# A nanobody against a putative phage abortive infection protein

## The starting interface

The starting design was a 116-residue nanobody (VHH) directed at a putative phage abortive infection protein from Enterobacteriaceae. All structures and binding effects described here were computed, not measured.

Target: MNREQKLSHYYRFVYNLLKFIDGSNLSDVHKKKYVNILRAQLSDYELLMLFYNGQSPKGKKFIFYFEKYSLLDNLPVNKLIFKIHVVFCEKSAWGDNDEALRYFPQTD

Starting design: QVQLVESGGGLVQPGGRLRLSCAASGFISSIRVIQWYRQSPGTERELVAAIAILSGITDYGDSVKGRFTISRDNAKTTVYLEMNSLKPEDTATYYCSAFDRYNTYWGRGTQVTVSS

Co-folded model of the target and the binder:
Amino acid sequence: MNREQKLSHYYRFVYNLLKFIDGSNLSDVHKKKYVNILRAQLSDYELLMLFYNGQSPKGKKFIFYFEKYSLLDNLPVNKLIFKIHVVFCEKSAWGDNDEALRYFPQTD
Amino acid sequence: QVQLVESGGGLVQPGGRLRLSCAASGFISSIRVIQWYRQSPGTERELVAAIAILSGITDYGDSVKGRFTISRDNAKTTVYLEMNSLKPEDTATYYCSAFDRYNTYWGRGTQVTVSS
């Protein structure tokens, strides 16, 4: 299995886990708990790869989960190609990521 | 649908200046970031500069920081790249790209050549 095939299988696996949790009849609190457990299994590098994969046609579906579950809360913004790429997702994707939040207009 | 048109490229001597323009048209209200990329033959595309359209916040690649300035007009339909202190290493095709939340749009590119 070459590198492209391994990455494709990986993205599909992560997506299906998110879809499974999100589509369950669990409460939103429990969904957030299980998504946080999944997020804890992702290295900064894996999360970065998912973020940029979300800019592709096949990866766009991850944007919904990033934004619903604040999956980028712990992503180090200094590892982005440009820090301004933070705005590729809505503010909600970044949770309490103070470095990322500087790139969004302040709302009262 | 968004269309991007680059202009302002050309031949310039080392130490010279150029100003590139990226004019955006079409359904532009959702565009969040406009970026400049460049690519020389045999190399990967390099991200040069970016501007967040609503906040005006800018970011630059290390190779151009301090020499290039990205800006936008008041109408937010045109983005500029002011290039100062040009070097032969800046020779490339410069592409404008625009991002909304879900789509990437590209211009056709404009050639910049820095040569004695």
């Amino acid at each position: 299995m070459n590198r492209e095939q391994k990455l494709s299988h990986y993205y599909r696996f992560v997506y299906n886990l998110l879809k499974f949790i999100d589509g369950s009849n669990l409460s939103d609190v429990h969904k957030k708990k299980y998504v946080n457990i999944l997020r804890a299994q992702l290295s900064d590098y894996e999360l970065l790869m998912l973020f940029y994969n979300g800019q592709s046609p096949k990866g766009k579906k991850f944007i919904f989960y990033f934004e619903k579950y604040s999956l980028l809360d712990n992503l180090p913004v200094n590892k982005l190609i440009f820090k301004i790429h933070v705005v590729f997702c809505e503010k909600s994707a970044w949770g309490d990521n103070d470095e990322a939040l500087r790139y969004f207009p302040q709302t009262d | 649908q968004v269309q991007l048109v680059e202009s302002g490229g050309g031949l310039v001597q080392p130490g010279g200046r150029l100003r590139l323009s990226c004019a955006a048209s079409g359904f532009i209200s959702s565009i969040r970031v406009i970026q400049w990329y460049r690519q020389s033959p045999g190399t990967e595309r390099e991200l040069v500069a970016a501007i967040a359209i609503l906040s005006g916040i800018t970011d630059y690649g290390d190779s151009v920081k301090g020499r290039f300035t990205i800006s936008r007009d008041n109408a937010k339909t045109t983005v500029y790249l002011e290039m100062n202190s040009l070097k032969p290493e800046d020779t490339a095709t410069y592409y404008c790209s625009a991002f909304d939340r879900y789509n990437t749009y590209w211009g056709r590119g404009t050639q910049v050549t820095v040569s004695s």

Numbering runs sequentially along each chain, not by an antibody scheme, and swaps always refer to the binder.

Binder L47, A50, A52 and D59 covered target F82 and I84, while V33 and F99 lay against target F88. Binder Q35 hydrogen-bonded to target H85, and D59 to the backbone of target K83. Binder R32 and R101 formed salt bridges with target E90, and R101 also with target E67.

## The CDR loops across the site

The first design combined I57Q, F99V and T104D. The old residues rested on target Y103, rested on target F88 and grazed target Q55, respectively. Adding these swaps was predicted to make binding much tighter, and the design became the running best. Each new residue kept the same partner, so the contacts did not explain the gain.

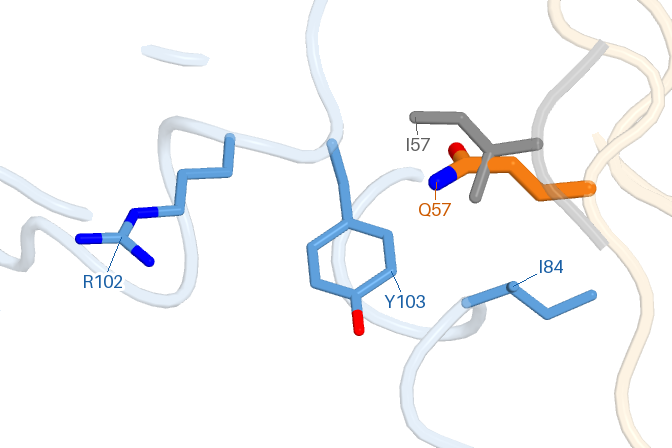
The I57Q swap near target I84, R102 and Y103, with the old side chain gray, the new one orange and target residues blue, as in all close-ups. Throughout, dashed lines are the polar contacts of just the one model drawn; the text counts only contacts that most of the models share.

Next came V33S, D59M and D104N. V33 had touched target F88, D104 had grazed target Q55, and D59 had lain against target F82 and I84 while hydrogen-bonding to the K83 and I84 backbone. Predicted affinity was sharply reduced, and no reliable pose emerged. Methionine cannot reproduce aspartate's hydrogen bonds, and serine offers less nonpolar surface than valine; either could have mattered.

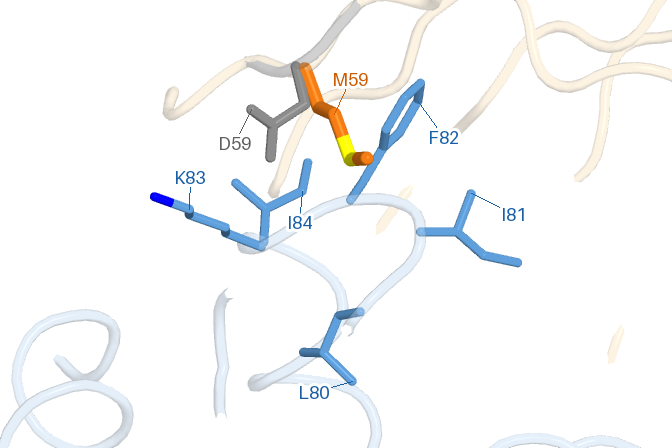
D59M, laid onto the earlier design's pose, beside target L80 through I84.

V99I, D100N and R101K changed residues that covered target F88, skimmed target Q55 and paired with target E67, respectively. This binder was predicted to perform like the running best, which was retained. I99 stayed on target F88, and K101 formed salt bridges with target E67 and E90, suggesting that lysine could supply the positive charge here.

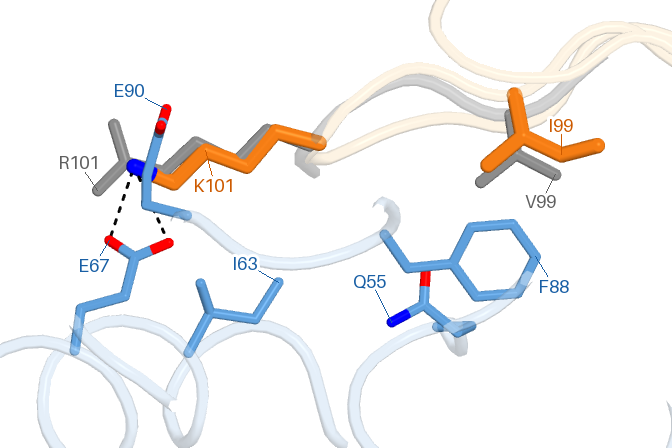
R101K and V99I with target Q55, I63, E67, F88 and E90.

R32Q and Q35N both fell in CDR1. R32 had paired with target E90 and bonded to the backbone of target V87 and C89, while Q35 had bonded to target H85. The swaps were expected to make binding far weaker, and the binder's placement became uncertain. Glutamine cannot form a salt bridge, and the shorter asparagine may have fallen short of the histidine.

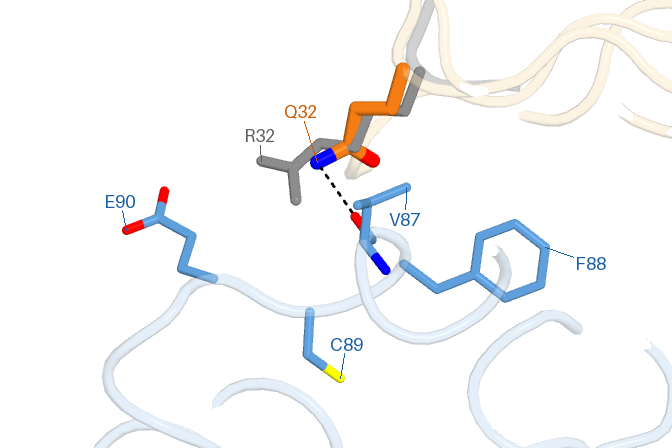
R32Q beside target V87, F88, C89 and E90.

## CDR2 and the target's F82–I84 stretch

D59Y, D100N and D104G replaced three aspartates, the first bonded to the target backbone and the others just reaching target Q55. Computed affinity dropped steeply, with no dependable pose. D100N had appeared earlier in a design with little net change, so losing D59 or D104 was the likelier cause.

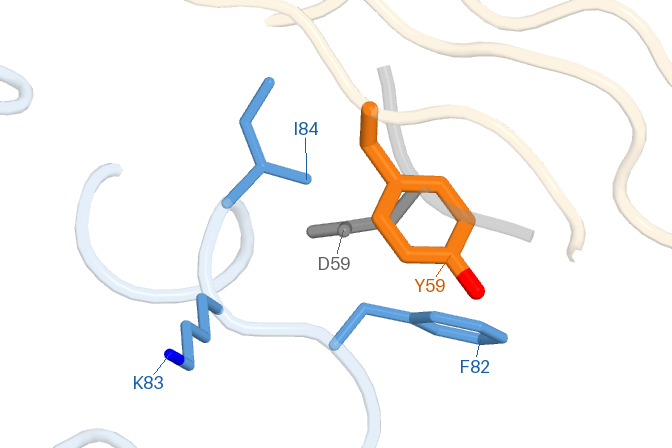
D59Y beside target F82, K83 and I84.

Another design joined D59T, at the same backbone contact, with T58I and N103S, whose original residues only brushed target I84 and K60, respectively. The binder was predicted to underperform the running best by a wide margin and had no well-defined pose. Threonine is polar, but probably could not reach the backbone as aspartate had.

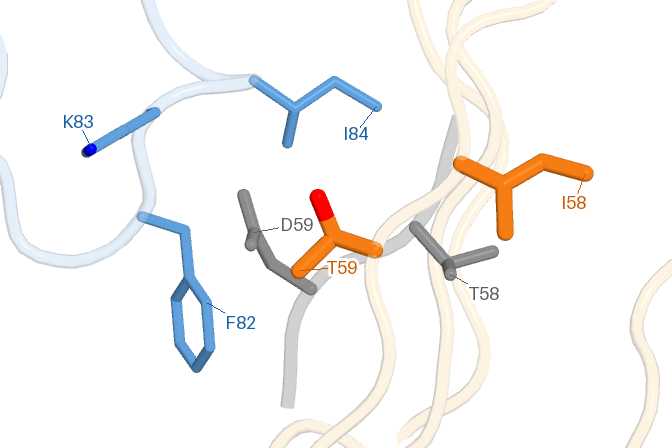
D59T and T58I near target F82, K83 and I84.

S55T, G56D and D100S altered two residues with no consistent target contact and one that skimmed target Q55. Adding them was predicted to tighten binding, and this design became the running best. T55 now rested on target P105, while D56 and S100 made no lasting contact. Binder R32 rearranged its backbone bonds and gained a salt bridge to target E67. Threonine's extra methyl group may have helped against the proline ring, though its effect was not isolated.

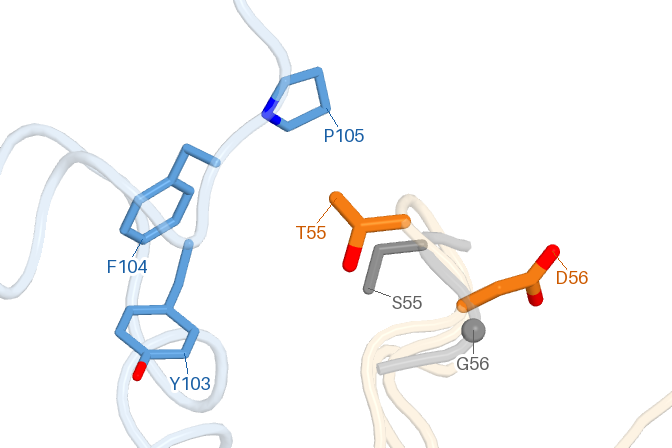
S55T and G56D near target Y103, F104 and P105.

Q57V and D59M replaced the glutamine on target Y103 and the aspartate bonded to target K83 and I84. Modelled affinity was greatly reduced, and no convincing pose was found. The recurrence of D59M pointed to the lost backbone bonds, although Q57V may have contributed.

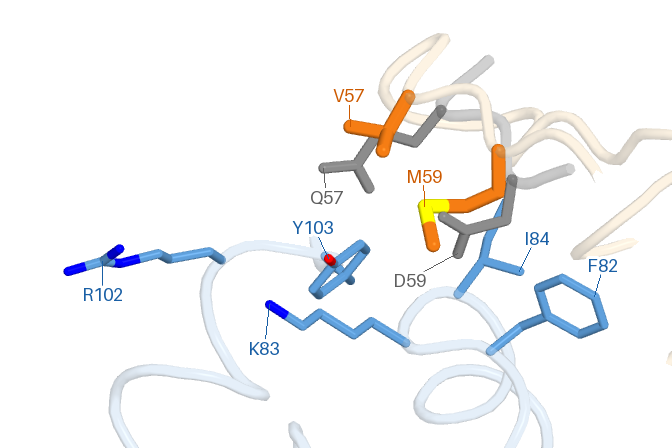
D59M and Q57V with target F82, K83, I84, R102 and Y103.

## The H85–F88 helix and its surroundings

R32N, Q35I and V99A were made together. R32 had bridged to target E67 and E90, Q35 had bonded to target H85, and V99 had covered target F88. The binder was predicted to fall far below the running best, and its pose was unresolved. A charge, a hydrogen bond and some nonpolar bulk went at once, and each was a plausible cause.

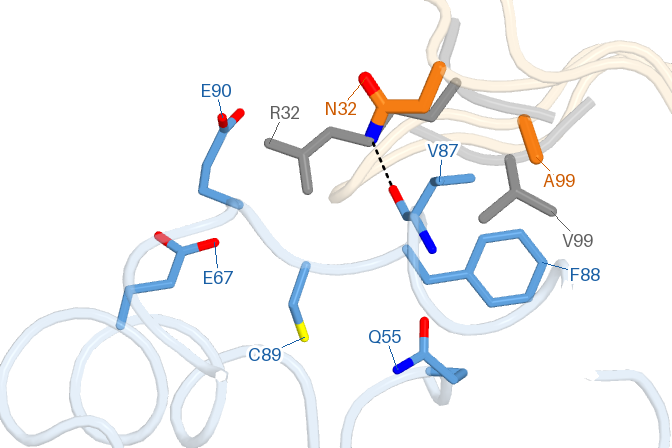
R32N and V99A with target Q55, E67 and V87 through E90.

Q35Y, A52V and T55Q changed the partner of target H85, an alanine lightly touching target I84 and V87, and the threonine on target P105. These swaps were expected to weaken binding greatly, and no trustworthy pose resulted. All three side chains grew, so crowding was possible, as was loss of the bond to the histidine.

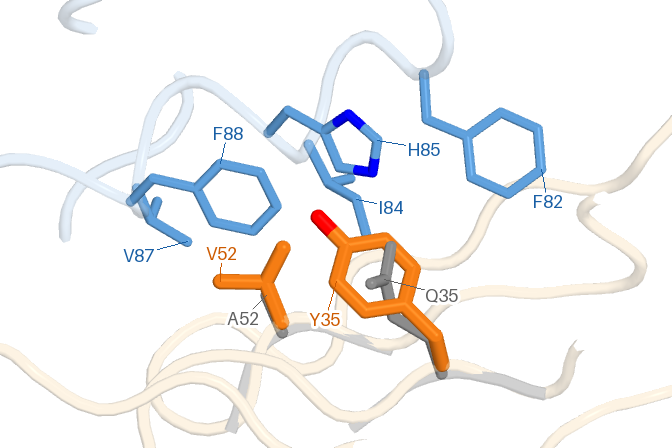
Q35Y and A52V, laid onto the earlier design's pose, with target F82, I84, H85, V87 and F88.

T55E and D104K replaced the residues resting on target P105 and grazing target Q55. Predicted affinity fell heavily, and the binder could not be placed with confidence. Glutamate may have suited the proline poorly, or the new lysine may have been repelled by nearby target K60.

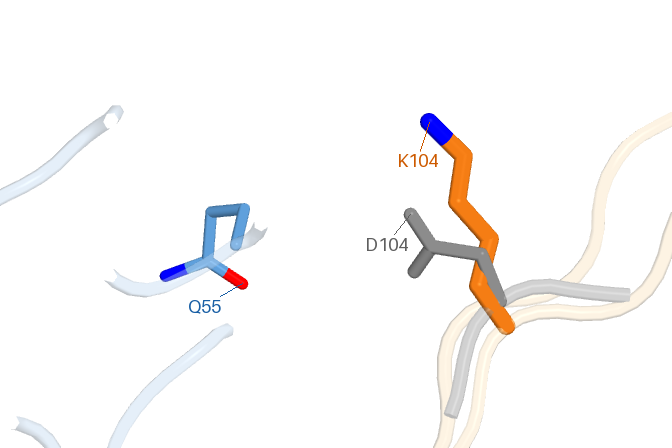
D104K, laid onto the earlier design's pose, near target Q55.

L54F, D59S and R101G altered the leucine on target P105, the aspartate bonded to the target backbone and the arginine paired with target E67. The binder was predicted to underperform the running best. S59 still touched target F82 and I84 but made no backbone bonds, G101 lost the salt bridge, and F54 hardly reached target P105. Keeping the packing at 59 apparently did not make up for these losses.

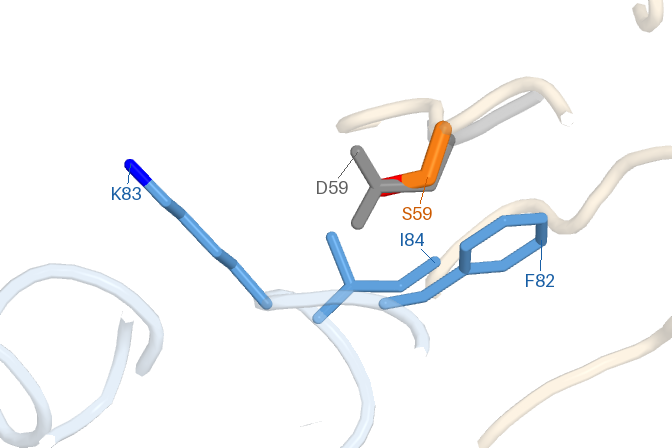
D59S beside target F82, K83 and I84.

A52I, Q57W and D59V changed a light contact with target I84 and V87, the contact with target Y103, and the backbone-bonding aspartate. Adding them was predicted to make binding much weaker, and left no credible pose. The extra hydrophobic bulk may not have fitted, and valine's side chain cannot hydrogen-bond.

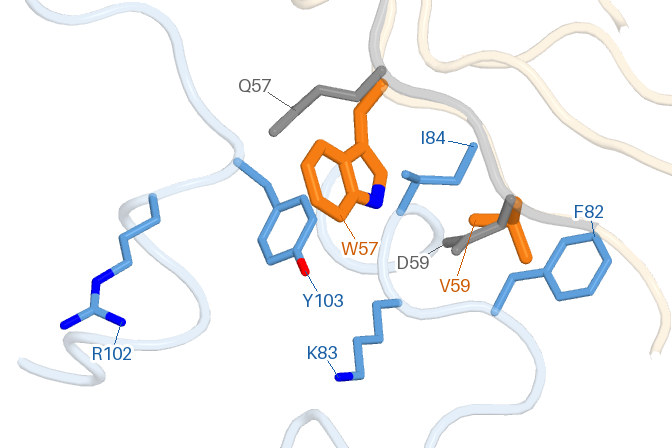
Q57W and D59V, laid onto the earlier design's pose, with target F82, K83, I84, R102 and Y103.

A52S and N103L replaced residues with only glancing contacts, the first with target I84 and V87 and the second with target K60. Predicted affinity improved, making this the running best. S52 settled against target I84, while L103 remained marginal. Binder L54 gained contacts with target V87 and F104, and R32 regained its bond to the target V87 backbone while losing target E67 and F88. A closer seating of CDR2 may have been responsible, but neither swap was tested alone.

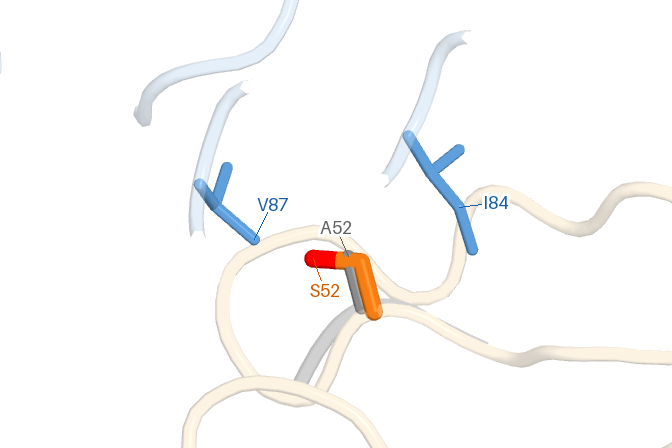
A52S beside target I84 and V87.

## The charged contacts at E90 and K60

R32K, Q57I and D104T came next. R32 had engaged target V87 and E90, Q57 had rested on target Y103, and D104 by now formed a salt bridge with target K60. This binder was predicted to trail the running best. K32 kept the arginine's contacts and I57 added target I84, but T104 lost the salt bridge. Contacts from binder L54 to target F104 and from S100 to target K60 also disappeared, suggesting a less favorable fit overall.

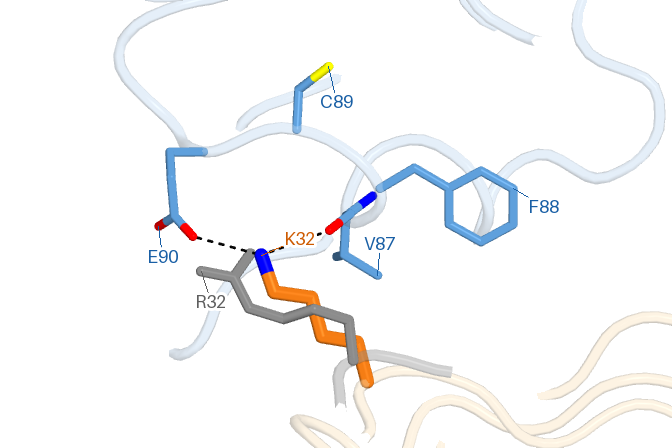
R32K beside target V87, F88, C89 and E90.

V99K and D104Q replaced the valine on target F88 and the aspartate paired with target K60. The swaps were expected to leave binding about the same, and were not carried forward. K99 lay along target F88 and hydrogen-bonded to target Q55, while Q104 lost the salt bridge. The new bond may have offset that loss, or the bridge may have contributed little.

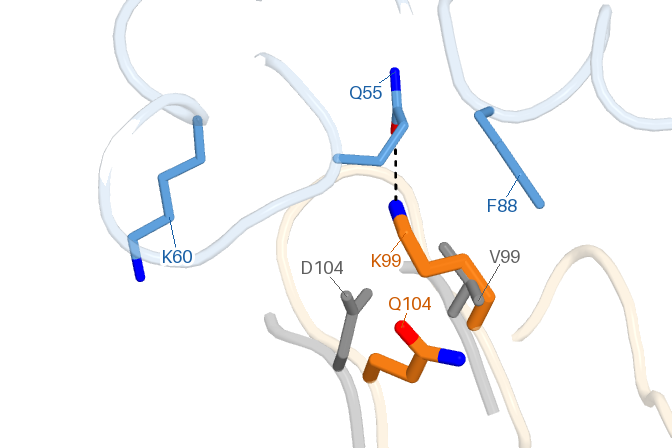
V99K and D104Q with target Q55, K60 and F88.

R32K, T55S and D104T changed the residues engaging target V87 and E90, target F104 and P105, and target K60, respectively. Computed affinity was reduced. K32 again preserved the arginine's contacts, but S55 left target F104 and P105, and T104 lost its charge pairing. Both designs containing R32K and D104T thus scored as predicted losses, which implicated that pair without separating the two.

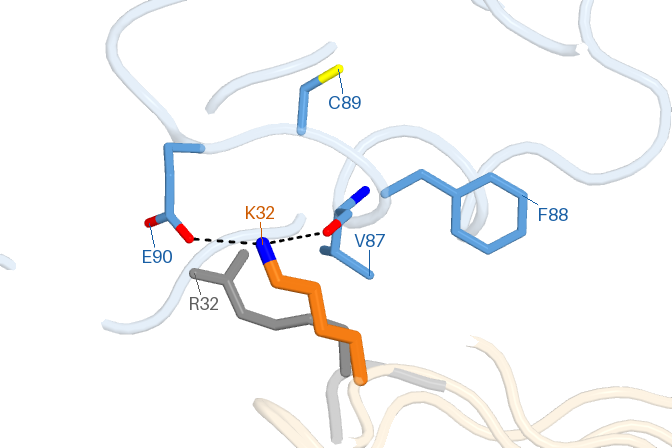
R32K with target V87 through E90.

## What the target wants

The best design carried I57Q, F99V, T104D, S55T, G56D, D100S, A52S and N103L. It had a confidently modelled interface and was predicted to bind far more tightly than the start.

Best design: QVQLVESGGGLVQPGGRLRLSCAASGFISSIRVIQWYRQSPGTERELVAAISILTDQTDYGDSVKGRFTISRDNAKTTVYLEMNSLKPEDTATYYCSAVSRYLDYWGRGTQVTVSS

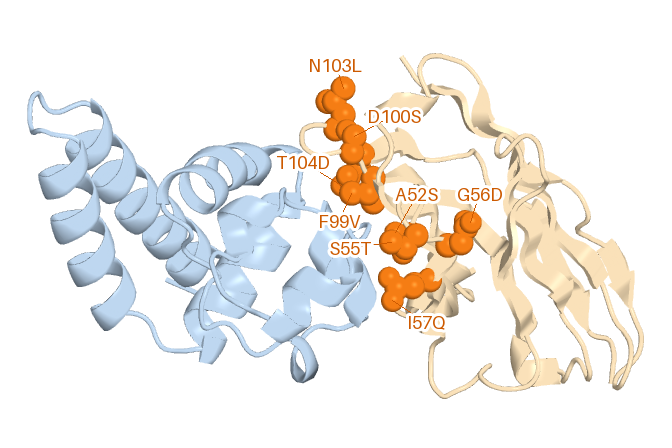
The whole final complex, with the target pale blue, the binder pale orange and side chains that differ from the start as orange spheres.

Because swaps always came in groups, each preference is an inference. The predictions favored aspartate at binder 59, bonding to the backbone of target K83 and I84, and glutamine at 35, bonding to target H85. Every design that replaced either was predicted to bind less well.

They also favored positive charges facing target E67 and E90: arginine at binder 32, and arginine or lysine at 101. Aspartate at 104 suited target K60, although glutamine was tolerated alongside V99K.

Moderate side chains were favored over the nonpolar surface. Binder L47, A50 and a small residue at 52, preferably serine, covered target F82 and I84. V33 and V99 covered target F88, with isoleucine or lysine also accommodated at 99. Binder L54, T55 and Q57 met target Y103 through P105.

The predictions argued against removing the charges at binder 32 and 101, placing branched hydrophobic residues at 52, long polar ones at 55 or lysine at 104, and above all giving up the hydrogen bonds from D59 and Q35.